Nanobody edits at a loop and helix surface of a DNA repair methyltransferase

An isoleucine projecting from a proline-containing loop marked the middle of the site, with helices and a loop glutamate around it. The target was the methylated-DNA--[protein]-cysteine S-methyltransferase of Nitrososphaerota, and the binder was a 121-residue nanobody. Every structure and binding outcome described here came from computation rather than experiment.

Target sequence: MKYLYLIFYHMKRQLKASDVYDILVRIPEGKVTTYGDIAKALGHPRASRAVGRILNSNPNPIIVPCHRVVMSNGSIGGYAFGKARKKGLLKKEGLRFMGDNMLHDFAGCRANLVKLS

Starting nanobody sequence: QVQLVESGGGVVQPGRSLRLSCAASGFTFRNYGMGWYRQAPGKQRELVASISSTGVNKNYADSVKGRFTISRDNSKNTMYLQMNSLKPEDTAVYYCAKGVIRRSGRYKLYWGQGTQVTVSS

Predicted structure:
Amino acid sequence: MKYLYLIFYHMKRQLKASDVYDILVRIPEGKVTTYGDIAKALGHPRASRAVGRILNSNPNPIIVPCHRVVMSNGSIGGYAFGKARKKGLLKKEGLRFMGDNMLHDFAGCRANLVKLS
Amino acid sequence: QVQLVESGGGVVQPGRSLRLSCAASGFTFRNYGMGWYRQAPGKQRELVASISSTGVNKNYADSVKGRFTISRDNSKNTMYLQMNSLKPEDTAVYYCAKGVIRRSGRYKLYWGQGTQVTVSS
Repeated sequence: MKYLYLIFYHMKRQLKASDVYDILVRIPEGKVTTYGDIAKALGHPRASRAVGRILNSNPNPIIVPCHRVVMSNGSIGGYAFGKARKKGLLKKEGLRFMGDNMLHDFAGCRANLVKLS
Repeated sequence: QVQLVESGGGVVQPGRSLRLSCAASGFTFRNYGMGWYRQAPGKQRELVASISSTGVNKNYADSVKGRFTISRDNSKNTMYLQMNSLKPEDTAVYYCAKGVIRRSGRYKLYWGQGTQVTVSS
């Protein structure tokens, strides 16, 4: 049944919050990842906004470190508890900033999601 | 084999203090963020406090902020919850938890057995 395969295919590709959180718990202190890297790793390379919405609803802050997810250009982006809180958390973890909310040495602190798996 | 063993619960009067401990074994404790959760009868389990793997970042529920302090000693594989100014509404079973990465890639918290805290006159 051609229609059953299409329905099943779309259902299997659905982005789930638990999949996003599973990636996040592997990101160590002092490292960050991006919304796009998470989306790509989960097979949804164009779903960065959906990843952002899932992170904003995280019920387990700190244990699930959504504060370690930043923009692909090295800007910290938003956070459920505000940008100032996010910046404070990242600074305590050893990250530095070079101006308004831009990470210093972003390439050096960017986690490799393939190696973490 | 992962083990989380809570201790330090008891029955106390309002306004008193308790210190909970969570002894961890079977994993590299210093690599994981940890949390304290509680569940009162007939209610859902709720996050009370959480602490990052090194202890530099902490989070508290609004209902306990200023009264409870989470801490950890990575050399002893132990997490603590200092509970001051206890109220009857703090009565619950208290659980320590860590994040668990399953082989399927699905995130799940691993829970201890819990310790009962009862605050009553």

Numbering ran sequentially along each chain, not by an antibody scheme. Initially, the binder's framework and CDR2 met target Pro61 and the central Ile63, CDR2 also reached target Glu29 and the helix bearing Lys92, and CDR3 lay against the target helix bearing Val25. Edits were made to the working design, the best binder so far, and were carried forward only where stated.

The first design carried Ser50Arg+Lys58Ala+Tyr107His+Leu109Met. Ser50 had hydrogen-bonded to the target's Pro61 backbone, the Lys58 backbone had bonded to target Arg85, Tyr107 had rested against target Tyr21, Asp22, Val25 and Val64, and Leu109 had grazed target Asn60 and Ile63. Predicted association was strongly disfavored relative to the working design. No reliable binding geometry emerged, and no single edit could be blamed.

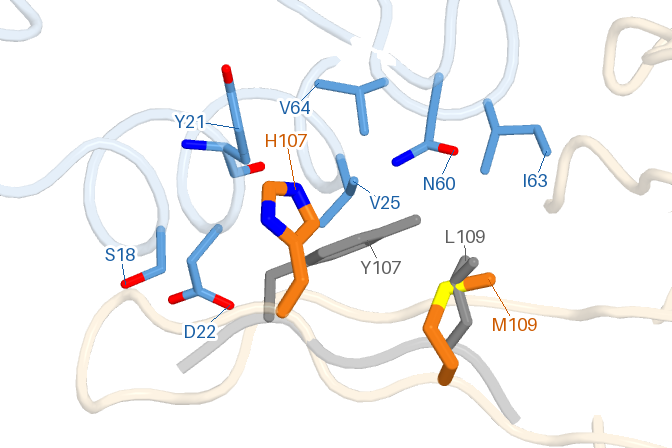
Tyr107His+Leu109Met overlaid on the earlier pose near target Tyr21, Val25 and Ile63, with old side chains gray, new ones orange and target residues blue. Each close-up shows one of several predicted models, with close polar atoms joined by dashes; the text counts only contacts that most of the models share.

Met34Val shortened a CDR1 residue in marginal contact with target Ile63. Against the working design, it ranked about equally for predicted binding. Valine stayed marginal, while contacts shifted elsewhere: binder Arg102 gained a salt bridge to target Asp19, and binder Ile101 left target Val25 and Arg26. Such changes may have offset one another.

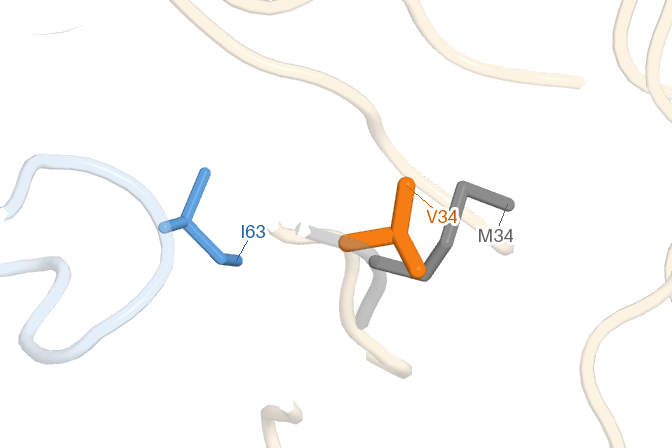
Met34Val beside target Ile63.

Gly35Arg+Ile51Glu placed charges at positions that had skimmed target Ile63 and Ile62, respectively. Predicted binding moved sharply downward, and the complex could not be modelled with confidence. Arginine may have crowded the nonpolar loop, or glutamate may have disturbed the nanobody's core.

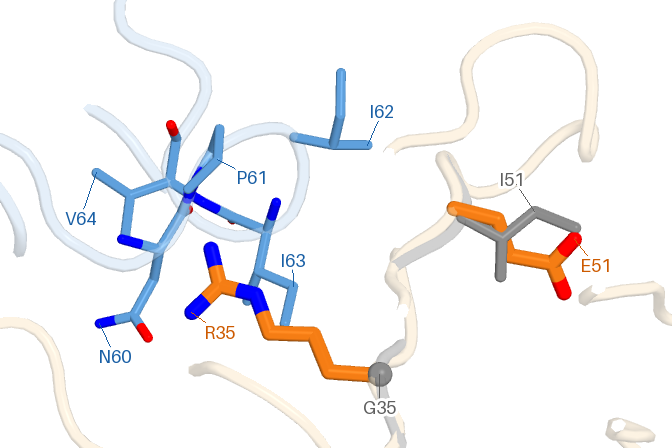
Gly35Arg+Ile51Glu overlaid on the earlier pose near target Ile62 and Ile63.

Gly99Arg enlarged a CDR3 residue that had lightly touched target Ile63. On its own, the edit appeared to disfavor modelled binding heavily. The binder found no dependable placement, suggesting that a long, charged side chain did not fit here.

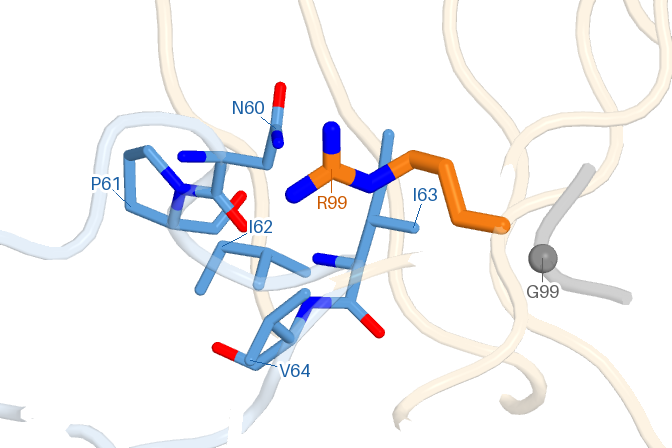
Gly99Arg overlaid on the earlier pose beside target Asn60 through Val64.

Ser53Thr added a methyl group to a CDR2 residue whose backbone and side chain both hydrogen-bonded to target Glu29. The prediction amounted to no real change. Threonine lost the backbone bond but kept the hydroxyl bond, an apparently tolerable difference.

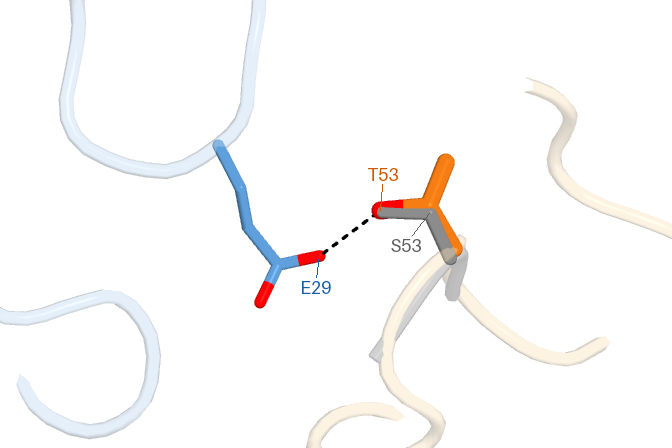
Ser53Thr beside target Glu29.

Gly105Ala altered a CDR3 residue at the fringe of target Asp22 and Arg26. Computed association was on par with the working design. Alanine made no lasting contact, and binder Val100 replaced Ile101 and Tyr107 against target Val25, suggesting that CDR3 could rearrange at little cost.

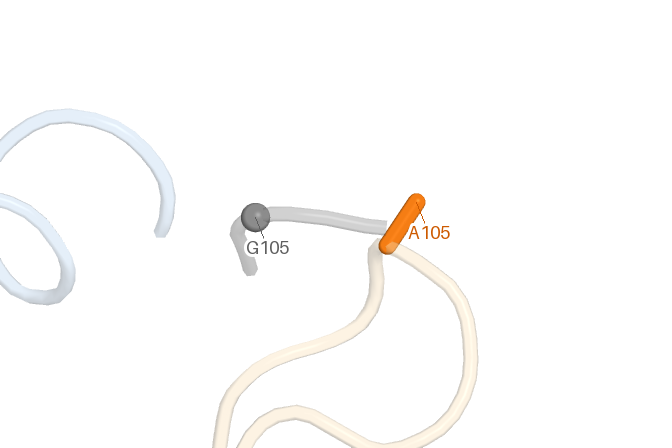
Gly105Ala, with the old binder overlaid on the new pose and no target residue near enough to draw.

Ser50Trp+Asn59Tyr+Gly99Trp+Gly105Ser replaced two CDR2 residues that met target Pro61 and two glycines with only glancing contacts. The variant ranked far below the working design for predicted binding and had no trustworthy pose. Tryptophan at position 50 or 99 plausibly left too little room for target Ile63, although neither edit was isolated.

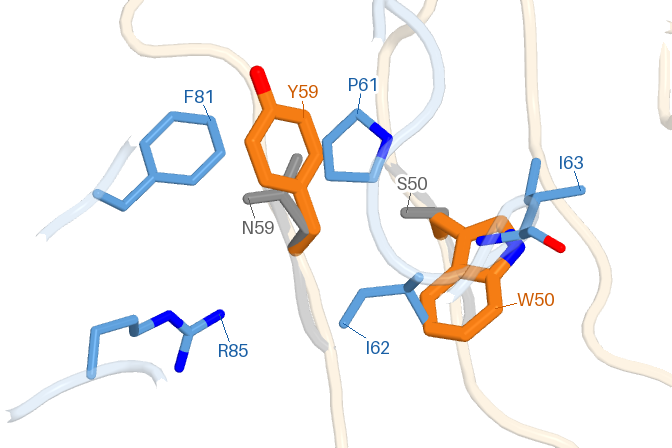
Ser50Trp+Asn59Tyr overlaid on the earlier pose near target Pro61, Ile63 and Arg85.

Tyr107Phe removed the hydroxyl from the ring lying on target Tyr21, Asp22, Val25 and Val64. Predicted binding moved upward, and the edit was kept. Phenylalanine gave up the packing and backbone hydrogen bond with target Asp22, retained the other partners and added target Ser18. This largely nonpolar patch probably suited a ring with no hydroxyl to accommodate.

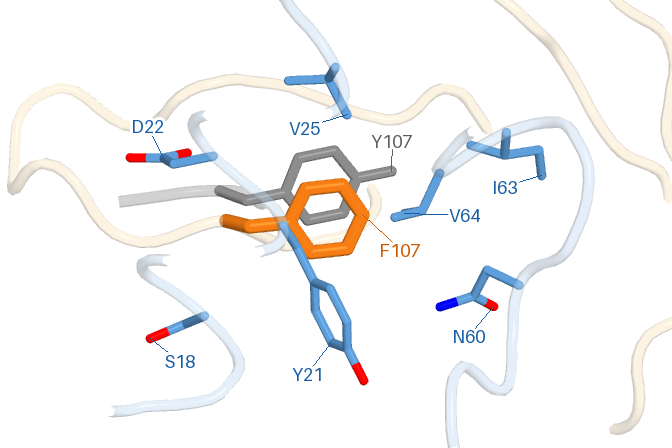
Tyr107Phe among target Ser18, Tyr21, Val25 and Val64.

Thr54Gln+Asn59Ser changed a threonine that hydrogen-bonded to target Glu29 and an asparagine that leaned on target Pro61. Together, the edits appeared to disfavor modelled binding. Gln54 kept the backbone bond but lost the side-chain bond, while the shorter Ser59 scarcely reached the proline. Either loss could have been responsible.

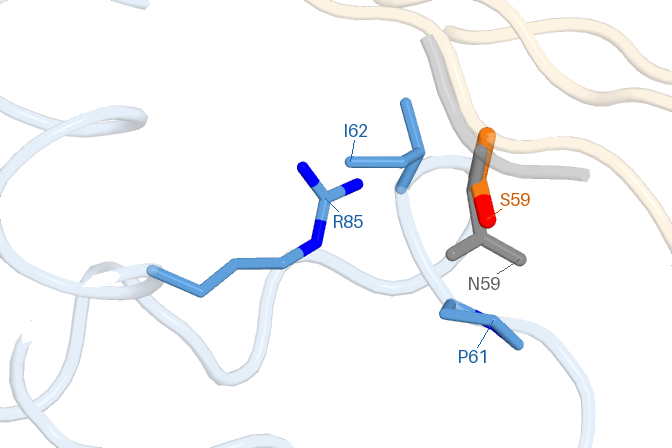
Asn59Ser near target Pro61, Ile62 and Arg85.

In Ser50Phe+Ser52Tyr+Ile101Asp+Arg106Tyr, the original serines had bonded to target Pro61 and Glu29, Ile101 had covered target Val25 and Arg26, and Arg106 had brushed target Ser18 and Asp22. The result was a large predicted loss, with no credible complex. Aromatic bulk at the serine positions and a charge facing valine were both possible causes.

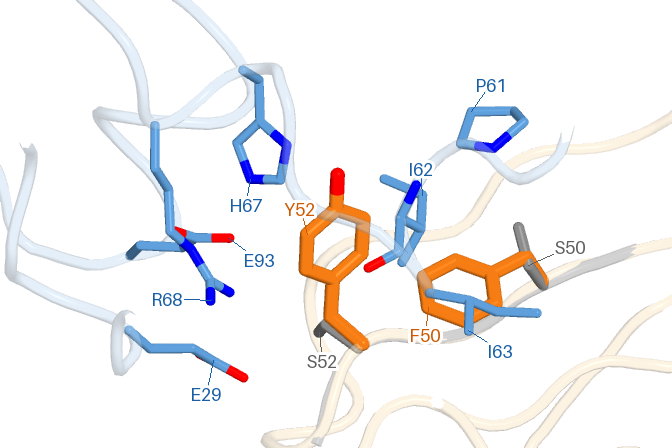
Ser50Phe+Ser52Tyr overlaid on the earlier pose near target Glu29, Pro61 and Ile63.

Thr54Ser trimmed a residue that both packed against and hydrogen-bonded to target Glu29. Expected association roughly matched the working design. Serine preserved the hydrogen bonds without the packing, although binder Ser53 lost its backbone bond to the glutamate. The methyl group therefore seemed dispensable.

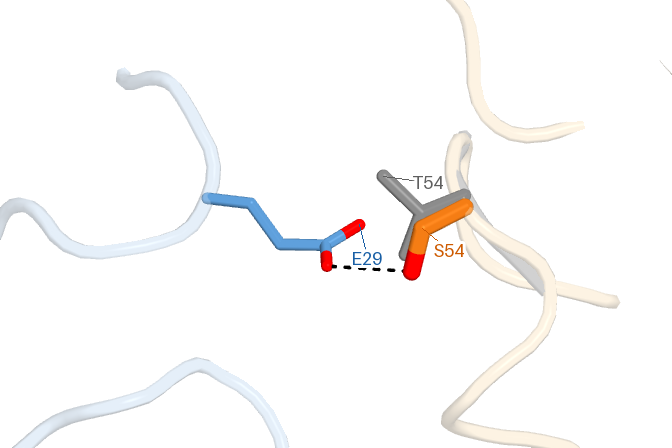
Thr54Ser beside target Glu29.

Ser53Arg+Thr54Ser changed both of these hydrogen-bonding partners of target Glu29. The pair ranked higher for predicted binding and entered the working design. Arg53 only grazed target Pro28 and Glu29, Ser54 kept its side-chain bond, and binder Phe107 gained a backbone-to-backbone bond with target Ser18. Because Thr54Ser alone had been neutral, arginine or the combination seemed responsible, but the local contacts did not explain the gain.

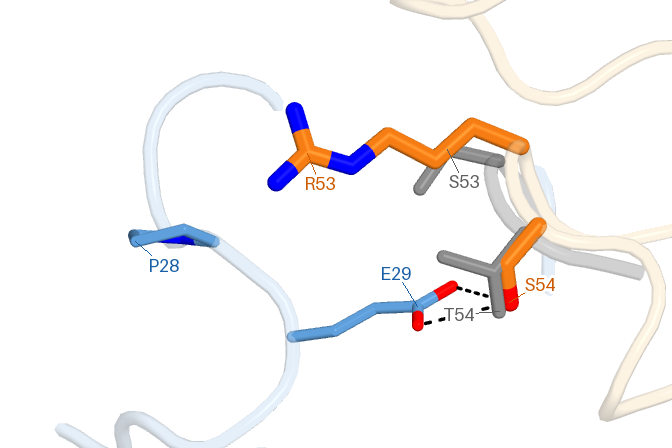
Ser53Arg+Thr54Ser beside target Pro28 and Glu29.

Gly33Ala+Lys58Thr+Arg102Gly+Arg106Thr spanned all three CDRs. Gly33 had skimmed target Ile63, the Lys58 backbone had bonded to target Arg85, Arg102 had lacked a stable partner, and Arg106 had sat near the like charge of target Lys16. Predicted binding rose, and all four edits were retained. Ala33 packed against target Ile63, Thr58 kept the backbone bond, Gly102 remained unengaged and Thr106 brushed target Ser18, to which binder Phe107 lost its hydrogen bond. Reduced charge repulsion or added packing may have helped, but their effects were not separated.

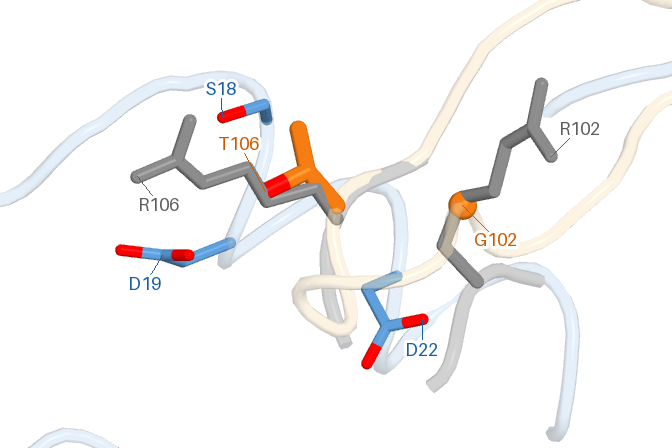
Arg102Gly+Arg106Thr near target Ser18, Asp19 and Asp22.

Ala33Ser+Gly35Arg+Ser54Gly+Thr106Asn altered two residues facing target Ile63, a hydrogen-bond donor to target Glu29 and a light contact with target Ser18. As a set, the edits appeared to disfavor computed binding severely, leaving the pose uncertain. Gly35Arg had also featured in an earlier large loss, making crowding there a reasonable but unproven explanation.

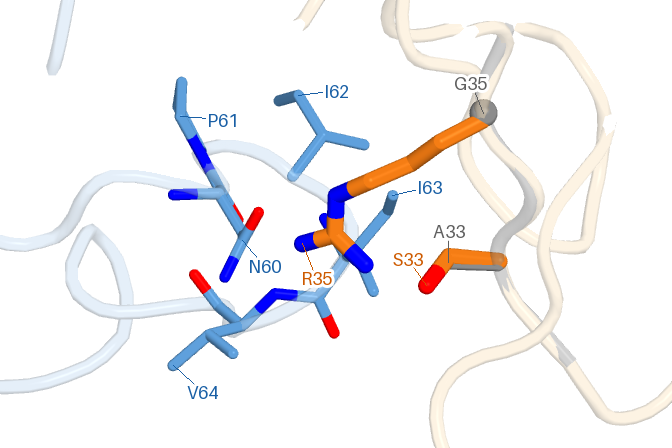
Ala33Ser+Gly35Arg overlaid on the earlier pose beside target Asn60 through Val64.

Arg53Ser restored the original residue where arginine now lay against target Glu29. The reversal was essentially neutral for predicted binding, so arginine stayed. Serine recovered its hydrogen bonds to the glutamate, and binder Ser54 regained its backbone bond. In this background, hydrogen bonding apparently served about as well as arginine's packing.

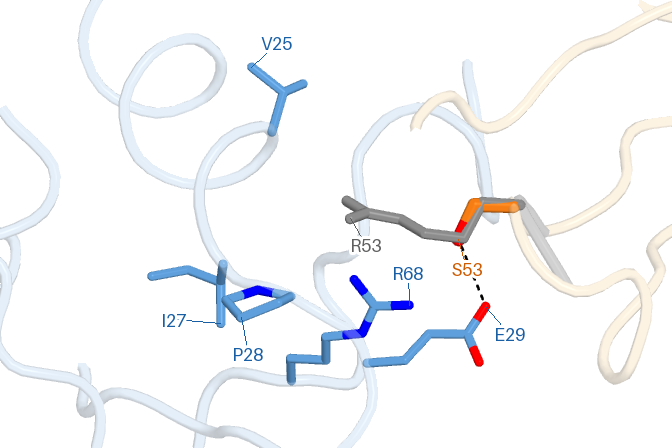
Arg53Ser near target Pro28, Glu29 and Arg68.

Val56Gly removed a CDR2 side chain that rested on target Lys92. Modelled association was disfavored relative to the working design. Glycine formed a backbone hydrogen bond to that lysine, which presumably did not make up for lost nonpolar contact or greater loop flexibility.

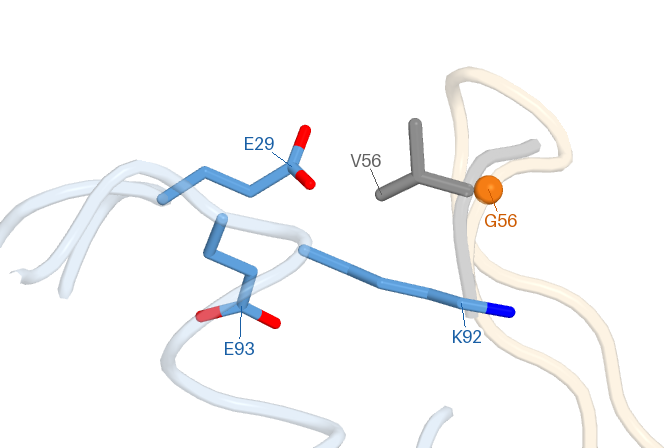
Val56Gly near target Glu29, Lys92 and Glu93.

Ser50Arg+Arg53Phe+Asn57His+Asn59Gln reworked CDR2. Ser50 and Asn59 had met target Pro61, Arg53 had met target Glu29, and Asn57 had hydrogen-bonded to target Glu93 and the Leu89 backbone. The variant ranked far lower for predicted binding and could not be placed reliably. Bulk at position 50 was again suspect, as was disruption of the Asn57 bonds.

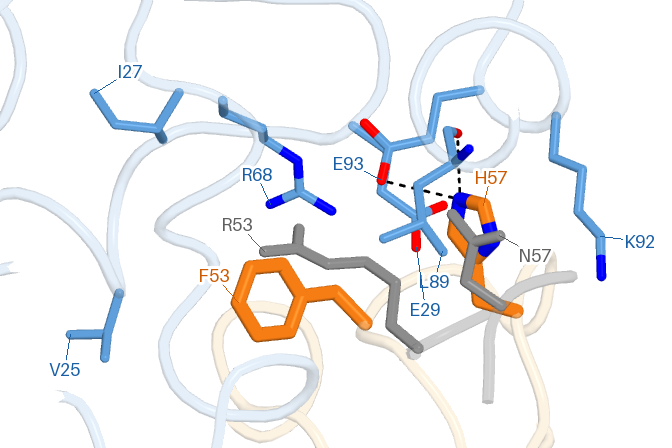
Arg53Phe+Asn57His overlaid on the earlier pose near target Glu29, Leu89 and Glu93.

Ser50Phe+Thr58Arg replaced the serine against target Pro61 and Ile63 and the threonine whose backbone bonded to target Arg85. Predicted binding fell steeply, and no convincing arrangement was found. Since position 58 had previously accommodated a long, basic lysine, phenylalanine was the likelier cause.

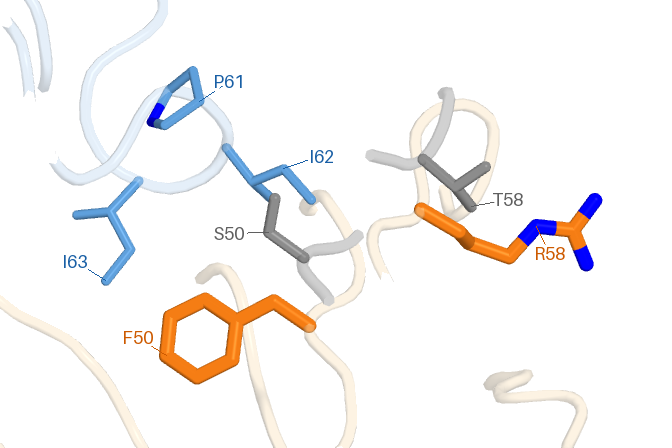
Ser50Phe+Thr58Arg overlaid on the earlier pose near target Pro61, Ile62 and Ile63.

Gly99Ala added a methyl group where glycine had made slight contact with target Ile63. This was a predicted gain, and the edit was kept. Ala99 packed against target Val25, and binder Asn59 and Phe107 gained hydrogen bonds to target Arg85 and Ser18, respectively, although binder Ala33 lost its packing with target Ile63. Alanine probably filled a small nonpolar space that could not accept arginine.

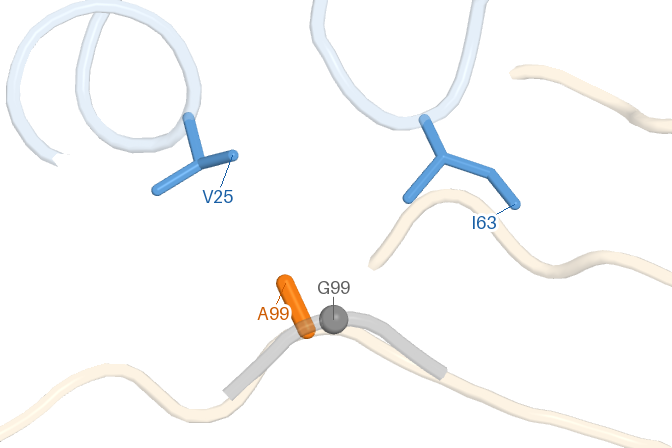
Gly99Ala near target Val25 and Ile63.

The best design overall carried Gly33Ala+Ser53Arg+Thr54Ser+Lys58Thr+Gly99Ala+Arg102Gly+Arg106Thr+Tyr107Phe. It ranked far above the starting nanobody for predicted binding, and its interface was modelled with confidence.

Final nanobody sequence: QVQLVESGGGVVQPGRSLRLSCAASGFTFRNYAMGWYRQAPGKQRELVASISRSGVNTNYADSVKGRFTISRDNSKNTMYLQMNSLKPEDTAVYYCAKAVIGRSGTFKLYWGQGTQVTVSS

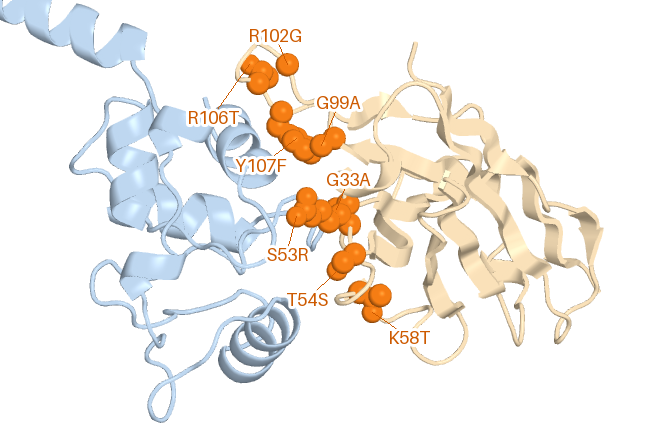
The final complex, with the target pale blue, the binder pale orange and side chains that differ from the start as orange spheres.

Overall, the predictions favored small binder residues around the target's Pro61 and Ile63, namely Ser50, Gly35 and Ala99, flanked by framework Tyr37 and Leu47. They favored phenylalanine over tyrosine at binder position 107, which joined Ala99 and Ile101 around target Val25. Target Glu29 was served by small hydroxyl side chains at binder positions 52 and 54, with serine, threonine or arginine tolerated at 53. Along the target helix from Arg85 to Glu93, the favored binder used nonpolar Val56, hydrogen-bonding Asn57 and Asn59, and the backbone of residue 58. Less positive charge in CDR3 may also have helped near target Lys16. The predictions argued against removing the side chain at binder position 56 and, most strongly, against large side chains at 35, 50 and 99, although only position 99 was tested alone among these three.